Engineer: What surface of the target does this nanobody cover?

Analyst: A mostly helical face of large ribosomal subunit protein bL17, where many arginines lie among nonpolar side chains.

Engineer: Here is the target: MNAVKKARKFGRERNQRRAFLRSLAVSLIARGKIKTTLARAKELRPVAERLVTRAKRSENPVLAHRDARRFLPKEAAAKLVKEIAPRYGTRNGGYTRIIKLNRRSGDASRMAFIEFV

And here is the starting nanobody: QVQLVESGGGLVQPGGSLRLSCAASGFTFETGYDILMGWFRQAPGQGLEAVAAIDLFIGDTYYADSVKGRFTISRDNSKNTLYLQMNSLRAEDTAVYYCAAIEPEGYGSTRGIVYWGQGTLVTVSS

Predicted starting complex, target first:
């Protein structure tokens, strides 16, 4: 059976969605803080938090890096595992912060920062 | 060593509801970075049709147009189980329903390994 072929419509939407979130996660990991829409920051936060949690759980950096590479490219995975995750040794969750930016027009996309704390 | 076991099929009247379950072993939903879980069906004499799917890491769901608004895919990570809630069932929903786990070959790949369950029969009939 070729489920990937039969789910091609779903697969295309999924790949576009994953590529988008991956790009945001890579930027956040590289810079520590990024500016984006509030909606995008809210979508990114659970992904970023799960990445940190999984990197923290591993006792072996080689295995943690391999695991992170399932979602992240090589450089971002390395930074997550070697630099970011170690900051949060005993902390459970709450690795990111969203800072809303004011929007006077009301209907315009609200901007926000998301950052590692 | 991935195994998928479906249950919950049966005979139901048109307009009725049924909930399918798929118990997974050999991996955990919580660690499924690249796994797309899905339900597929095959009616008698017909080809395989993709019904619904869920990305285990991102959490996004996808539905065939024929089932939107009537079917809901979900999961319980603590039980490592995928669900399909089927409401407002119609005769054309009669099929063997298969649970599938799709593990793409690599980062961004649309090719991959597919694991299938044995299937569970759903019959919608007066």
């Amino acid at each position: 059976m070729n489920a990937v072929k039969k789910a091609r419509k779903f697969g295309r939407e999924r790949n576009q969605r994953r590529a988008f979130l991956r790009s945001l996660a890579v930027s956040l990991i590289a810079r520590g803080k990024i500016k984006t829409t509030l909606a995008r920051a809210k979508e990114l936060r659970p992904v970023a938090e799960r990445l940190v949690t999984r990197a923290k759980r591993s006792e072996n950096p080689v295995l943690a890096h391999r695991d992170a590479r399932r979602f992240l490219p090589k450089e971002a995975a390395a930074k997550l595992v070697k630099e970011i995750a170690p900051r949060y040794g005993t902390r459970n969750g709450g690795y990111t912060r969203i800072i809303k930016l004011n929007r006077r027009s009301g209907d315009a996309s609200r901007m926000a920062f998301i950052e590692f704390v | 060593q991935v195994q998928l076991v479906e249950s919950g099929g049966g005979l139901v009247q048109p307009g009725g509801s049924l909930r399918l379950s798929c118990a997974a072993s050999g991996f955990t939903f919580e660690t499924g970075y690249d796994i797309l879980m899905g339900w597929f069906r095959q009616a008698p004499g017909q080809g395989l049709e993709a019904v619904a799917a869920i990305d285990l890491f991102i959490g996004d769901t996808y539905y065939a147009d024929s089932v939107k608004g009537r079917f809901t895919i979900s999961r319980d990570n603590s039980k490592n189980t995928l669900y399909l809630q089927m409401n407002s069932l119609r005769a054309e929903d009669t099929a063997v329903y298969y649970c599938a786990a799709i593990e793409p070959e690599g980062y961004g790949s649309t090719r991959g390994i597919v694991y299938w369950g044995q299937g569970t029969l759903v019959t919608v009939s007066s």

Numbering runs sequentially along each chain, with no antibody scheme. How are changes judged?

Analyst: Every structure and outcome comes from a computed prediction, with nothing measured in a lab. Each round is compared with the parent sequence, the best design up to that point.

Engineer: What does Asp55Gln do in the binder's CDR2 loop?

Analyst: It is predicted to impair binding. A short, negative side chain becomes a longer, neutral one. Losing an acid could matter against so basic a target, but neither version has a reliable pose, so that is only an inference.

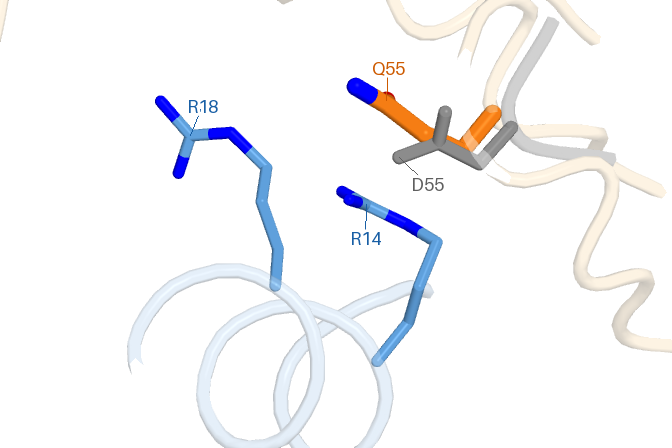
Asp55Gln, with the old side chain in gray, the new one in orange, and target Arg14 and Arg18 in blue. These views use one predicted model apiece and draw its polar contacts as dashes; some don't hold up in repeat predictions, and the text doesn't count them.

Engineer: And Tyr107Trp, in CDR3?

Analyst: Predicted binding is about the same, so Tyr107 stays. The larger ring system brings no evident benefit, and the binder's placement remains uncertain.

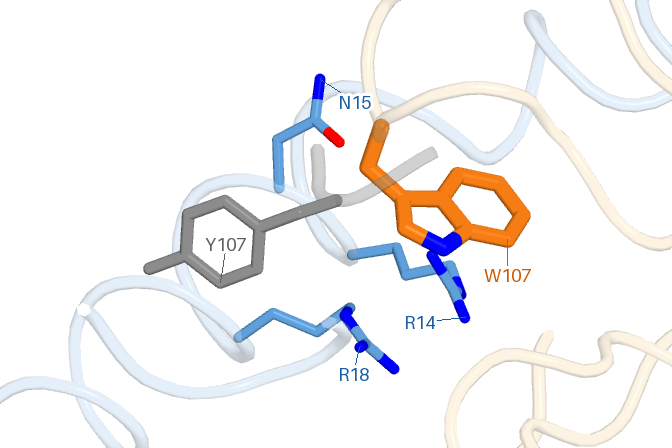
Tyr107Trp with target Arg14, Asn15 and Arg18, the old binder laid onto the new pose.

Engineer: What about Phe57Trp, in CDR2?

Analyst: That change is predicted to impair binding. Tryptophan keeps the aromatic character but adds bulk and a polar NH group. It may fit less easily, though there are no dependable contacts to check.

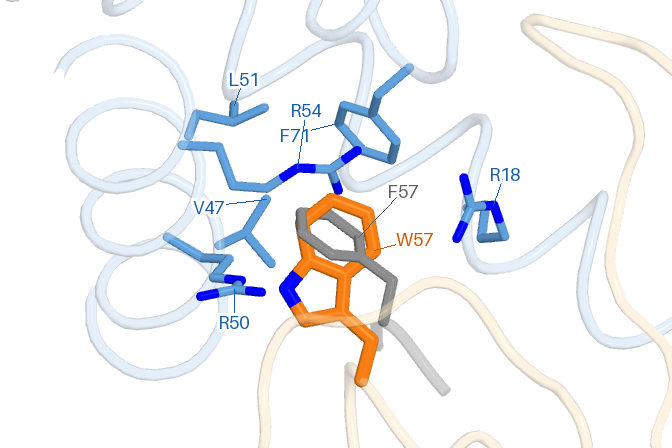
Phe57Trp with target Arg18, Val47, Arg50, Leu51, Arg54 and Phe71.

Engineer: How does Ile58Phe fare, next door?

Analyst: It too is expected to impair binding. A branched aliphatic side chain becomes a flat ring. Both are hydrophobic, which suggests that size or shape matters, but the complex is too uncertain to show how.

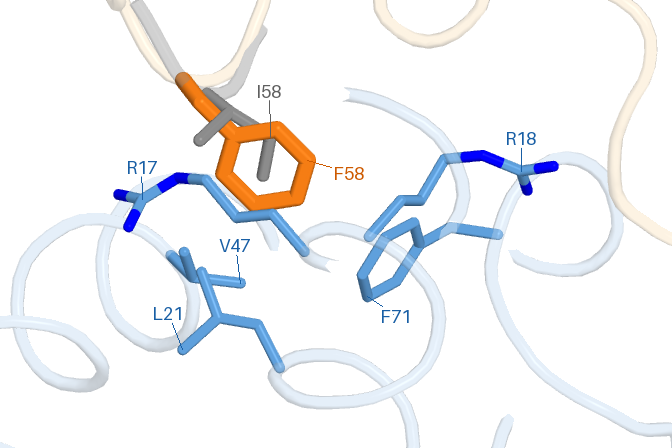
Ile58Phe with target Arg17, Arg18, Leu21, Val47 and Phe71.

Engineer: What happens with Ile35Val, in CDR1?

Analyst: Modelled binding is essentially unchanged, and the parent sequence keeps isoleucine. Valine is similarly branched and one carbon smaller, and neither gives a settled pose.

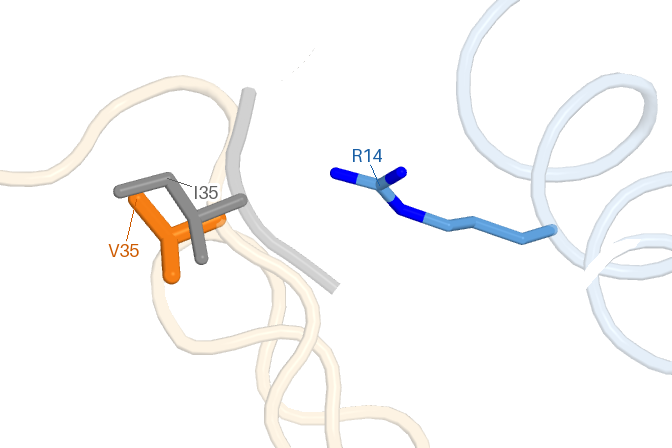
Ile35Val with target Arg14.

Engineer: And Thr31Tyr, in the same loop?

Analyst: The prediction is that it impairs binding. A small hydroxyl-bearing residue gives way to a large aromatic one. With no trustworthy contacts before or after, the cause stays open.

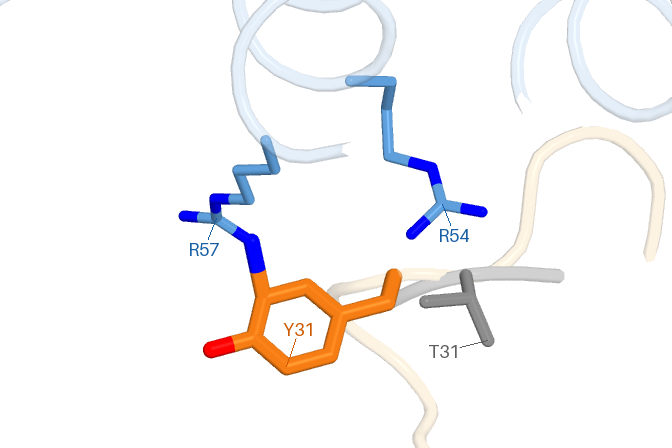
Thr31Tyr with target Arg54 and Arg57.

Engineer: What does Tyr62Glu do in CDR2?

Analyst: It is predicted to impair binding. An aromatic ring is traded for a flexible acid. The pose is unresolved, but adding negative charge is apparently not enough to suit this positive target.

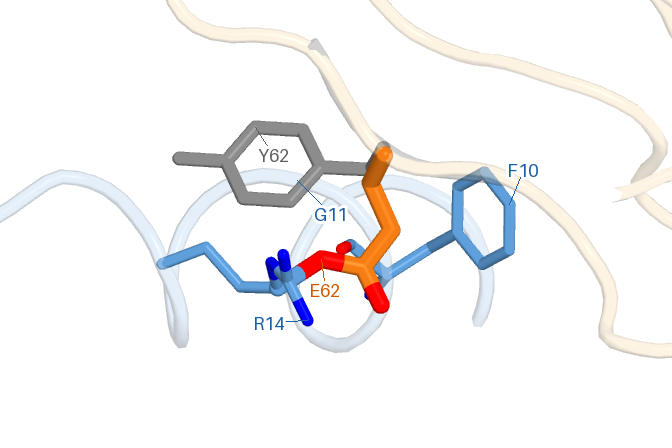
Tyr62Glu with target Phe10, Gly11 and Arg14, the old binder superimposed on the new pose.

Engineer: Back at binder position 55, what about Asp55Ala?

Analyst: Alanine is predicted to impair binding, as glutamine is. One is smaller than aspartate and the other larger, so the missing carboxylate is a plausible common cause. Neither round has contacts firm enough to confirm it.

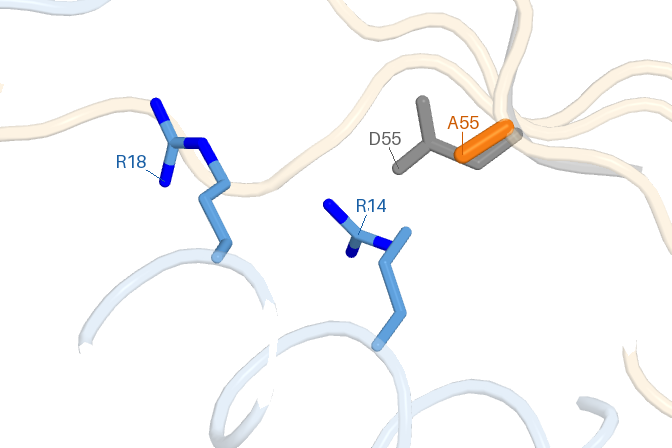
Asp55Ala with target Arg14 and Arg18.

Engineer: How about Ala53Asp, also in CDR2?

Analyst: This is expected to impair binding. A methyl group becomes a charged side chain, which would be costly to bury. Whether that happens here cannot be read from such uncertain poses.

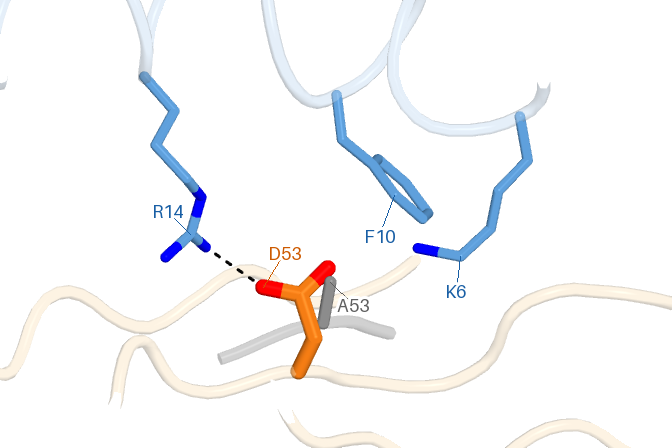
Ala53Asp with target Lys6, Phe10 and Arg14.

Engineer: And Ile58Asp?

Analyst: It impairs predicted binding, so the starting design remains the parent sequence. Both an acid and an aromatic ring rank below isoleucine, hinting that this CDR2 position prefers a medium-sized aliphatic group. Again, no reliable placement backs that up.

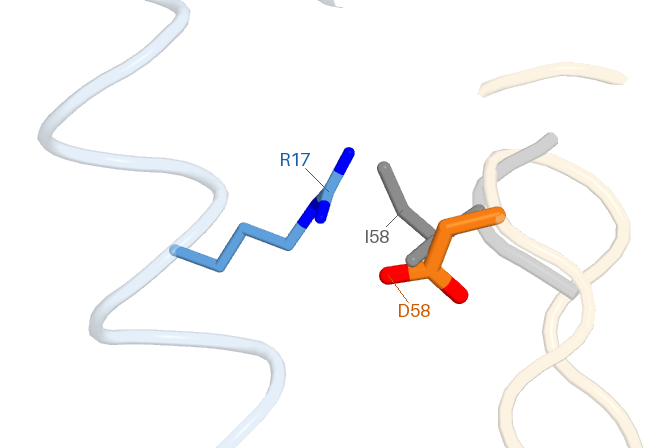
Ile58Asp with target Arg17, the old binder overlaid on the new pose.

Engineer: What does Pro104Tyr do in CDR3?

Analyst: It is predicted to improve binding by a large margin and is carried forward. With proline the binder has no well-defined placement. Now it has one, with Tyr104 resting against target Val4 and Arg14. A tyrosine ring offers a broad surface to both valine and arginine, and removing proline also frees the backbone. Either effect could contribute, and this round does not separate them.

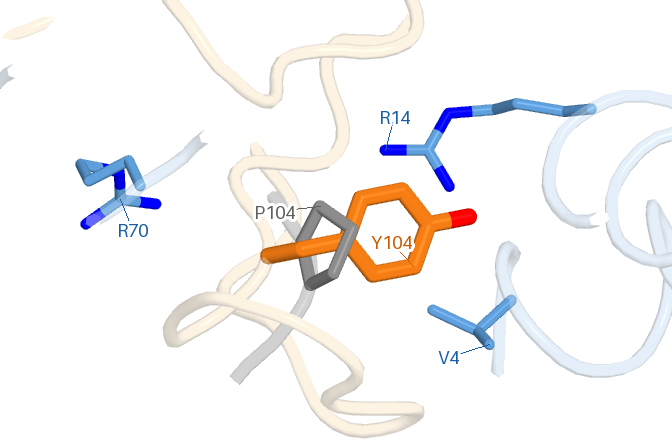
Pro104Tyr with target Val4, Arg14 and Arg70.

Engineer: On that parent sequence, what about Gly32Ser in CDR1?

Analyst: It is predicted to improve binding and is kept. Glycine and serine both make a backbone hydrogen bond to target Arg54, so the contacts do not explain the gain. Serine is less flexible and may steady the loop in a suitable shape.

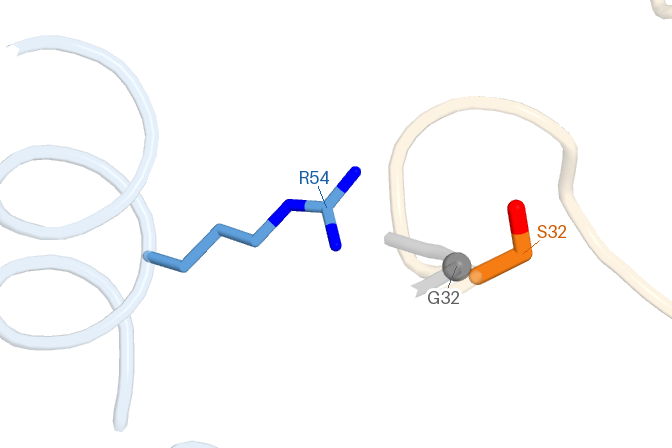
Gly32Ser with target Arg54.

Engineer: How does Tyr107Phe fare in CDR3?

Analyst: It improves predicted binding and joins the parent sequence. Tyr107 lies against target Arg22, whereas Phe107 also reaches target Arg18, Ala19 and Phe71. Elsewhere, binder Asp55 gains packing against target Arg14, while binder Glu103 loses its salt bridge to target Arg70.

Dropping the hydroxyl probably lets the ring settle more closely among nonpolar groups and the hydrocarbon stems of the arginines. The bulkier tryptophan shows no such gain, though its round uses a different parent sequence, so the comparison is loose.

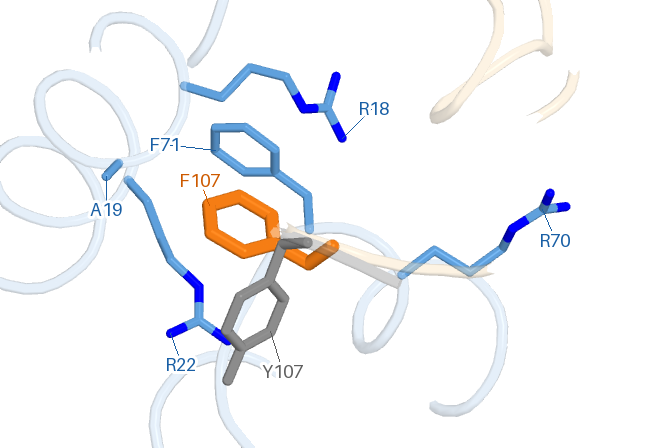
Tyr107Phe with target Arg18, Ala19, Arg22, Arg70 and Phe71.

Engineer: What happens with Ser109Arg, further along CDR3?

Analyst: It is predicted to impair binding, so serine stays. Ser109 only grazes target Asn15, while Arg109 puts a positive charge near target Arg70, and the binder shifts position. Binder Tyr33 gains contact with target Leu51 and Ala68, and binder Asp34 with target Arg70. However, Asp34 loses its salt bridge to target Arg18, and the binder's framework Phe40 comes away from target Ala3 and Lys6. Repulsion between the arginines may drive a rearrangement that costs more than it returns.

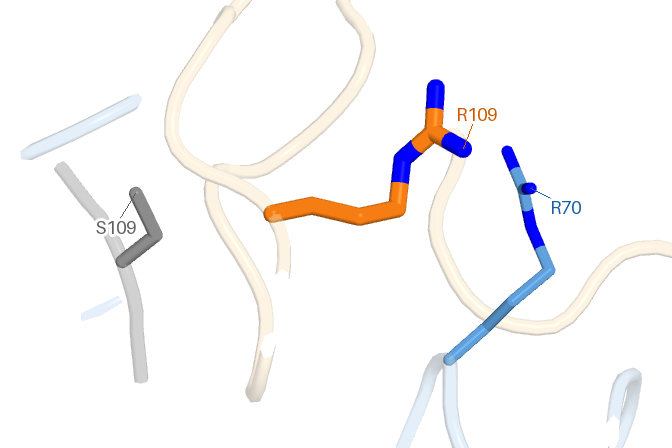
Ser109Arg with target Arg70, the old binder laid onto the new pose.

Engineer: And Gly108Trp, beside it?

Analyst: That is expected to impair binding and is not kept. The backbone of Gly108 hydrogen-bonds to target Asn15, whereas Trp108 leans on target Ala19 and lacks that bond. Glycine may allow a close approach or a backbone shape that tryptophan cannot, and the new packing seems not to compensate.

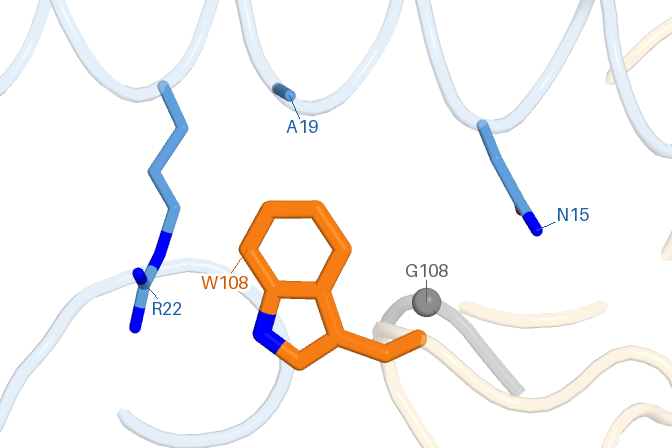
Gly108Trp with target Asn15, Ala19 and Arg22.

Engineer: Which variant ranks highest overall?

Analyst: The one carrying Gly32Ser+Pro104Tyr+Tyr107Phe, which is predicted to bind far better than the start and has a confidently modelled interface.

Its sequence is: QVQLVESGGGLVQPGGSLRLSCAASGFTFETSYDILMGWFRQAPGQGLEAVAAIDLFIGDTYYADSVKGRFTISRDNSKNTLYLQMNSLRAEDTAVYYCAAIEYEGFGSTRGIVYWGQGTLVTVSS

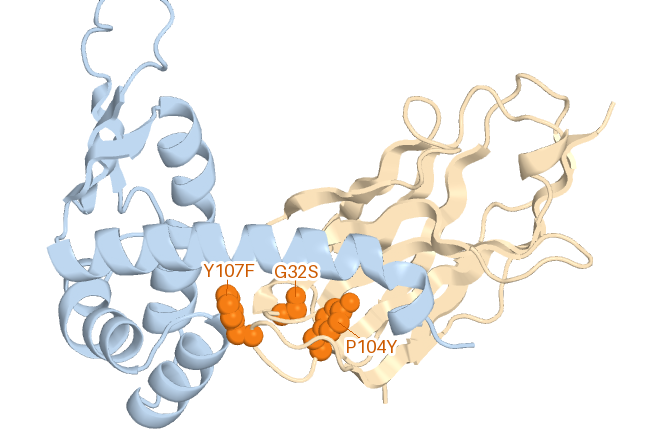
The whole final complex, with the target in pale blue, the binder in pale orange and the side chains of Gly32Ser+Pro104Tyr+Tyr107Phe as orange spheres.

Engineer: So what does this target want from a binder?

Analyst: The predictions favor acids placed where they can pair with its arginines. In the final complex, binder Asp34 forms salt bridges with target Arg18 and Arg70, binder Asp55 with target Arg14 and Arg18, and binder Asp60 with target Arg17.

They also favor well-fitted hydrophobic groups between those charges. In CDR2, Phe57 lies against target Val47, Arg50, Leu51, Arg54 and Phe71, while Ile58 fills a neighboring patch around target Leu21. Binder Ala53 and Tyr62 both meet target Phe10. That nonpolar setting may be why acids at 53, 58 and 62 rank lower, although those rounds lack reliable poses themselves.

In CDR1, Tyr33 covers target Asp67, Arg70 and Phe71, and the backbones of Glu30 and Ser32 hold target Arg54. Framework residues including Phe40, Leu48 and Trp116 cover the target's N-terminal end.

Engineer: And what should a designer keep or avoid?

Analyst: The predictions favor tyrosine at binder position 104 against target Arg14, phenylalanine at 107, glycine at 108 and serine at 32, along with the paired aspartates and the hydrophobic residues of CDR2. They disfavor removing the acid at 55, putting acids at 53, 58 or 62, introducing larger aromatic side chains at 31, 57, 58 or 108, and placing a positive charge at 109, close to target Arg70.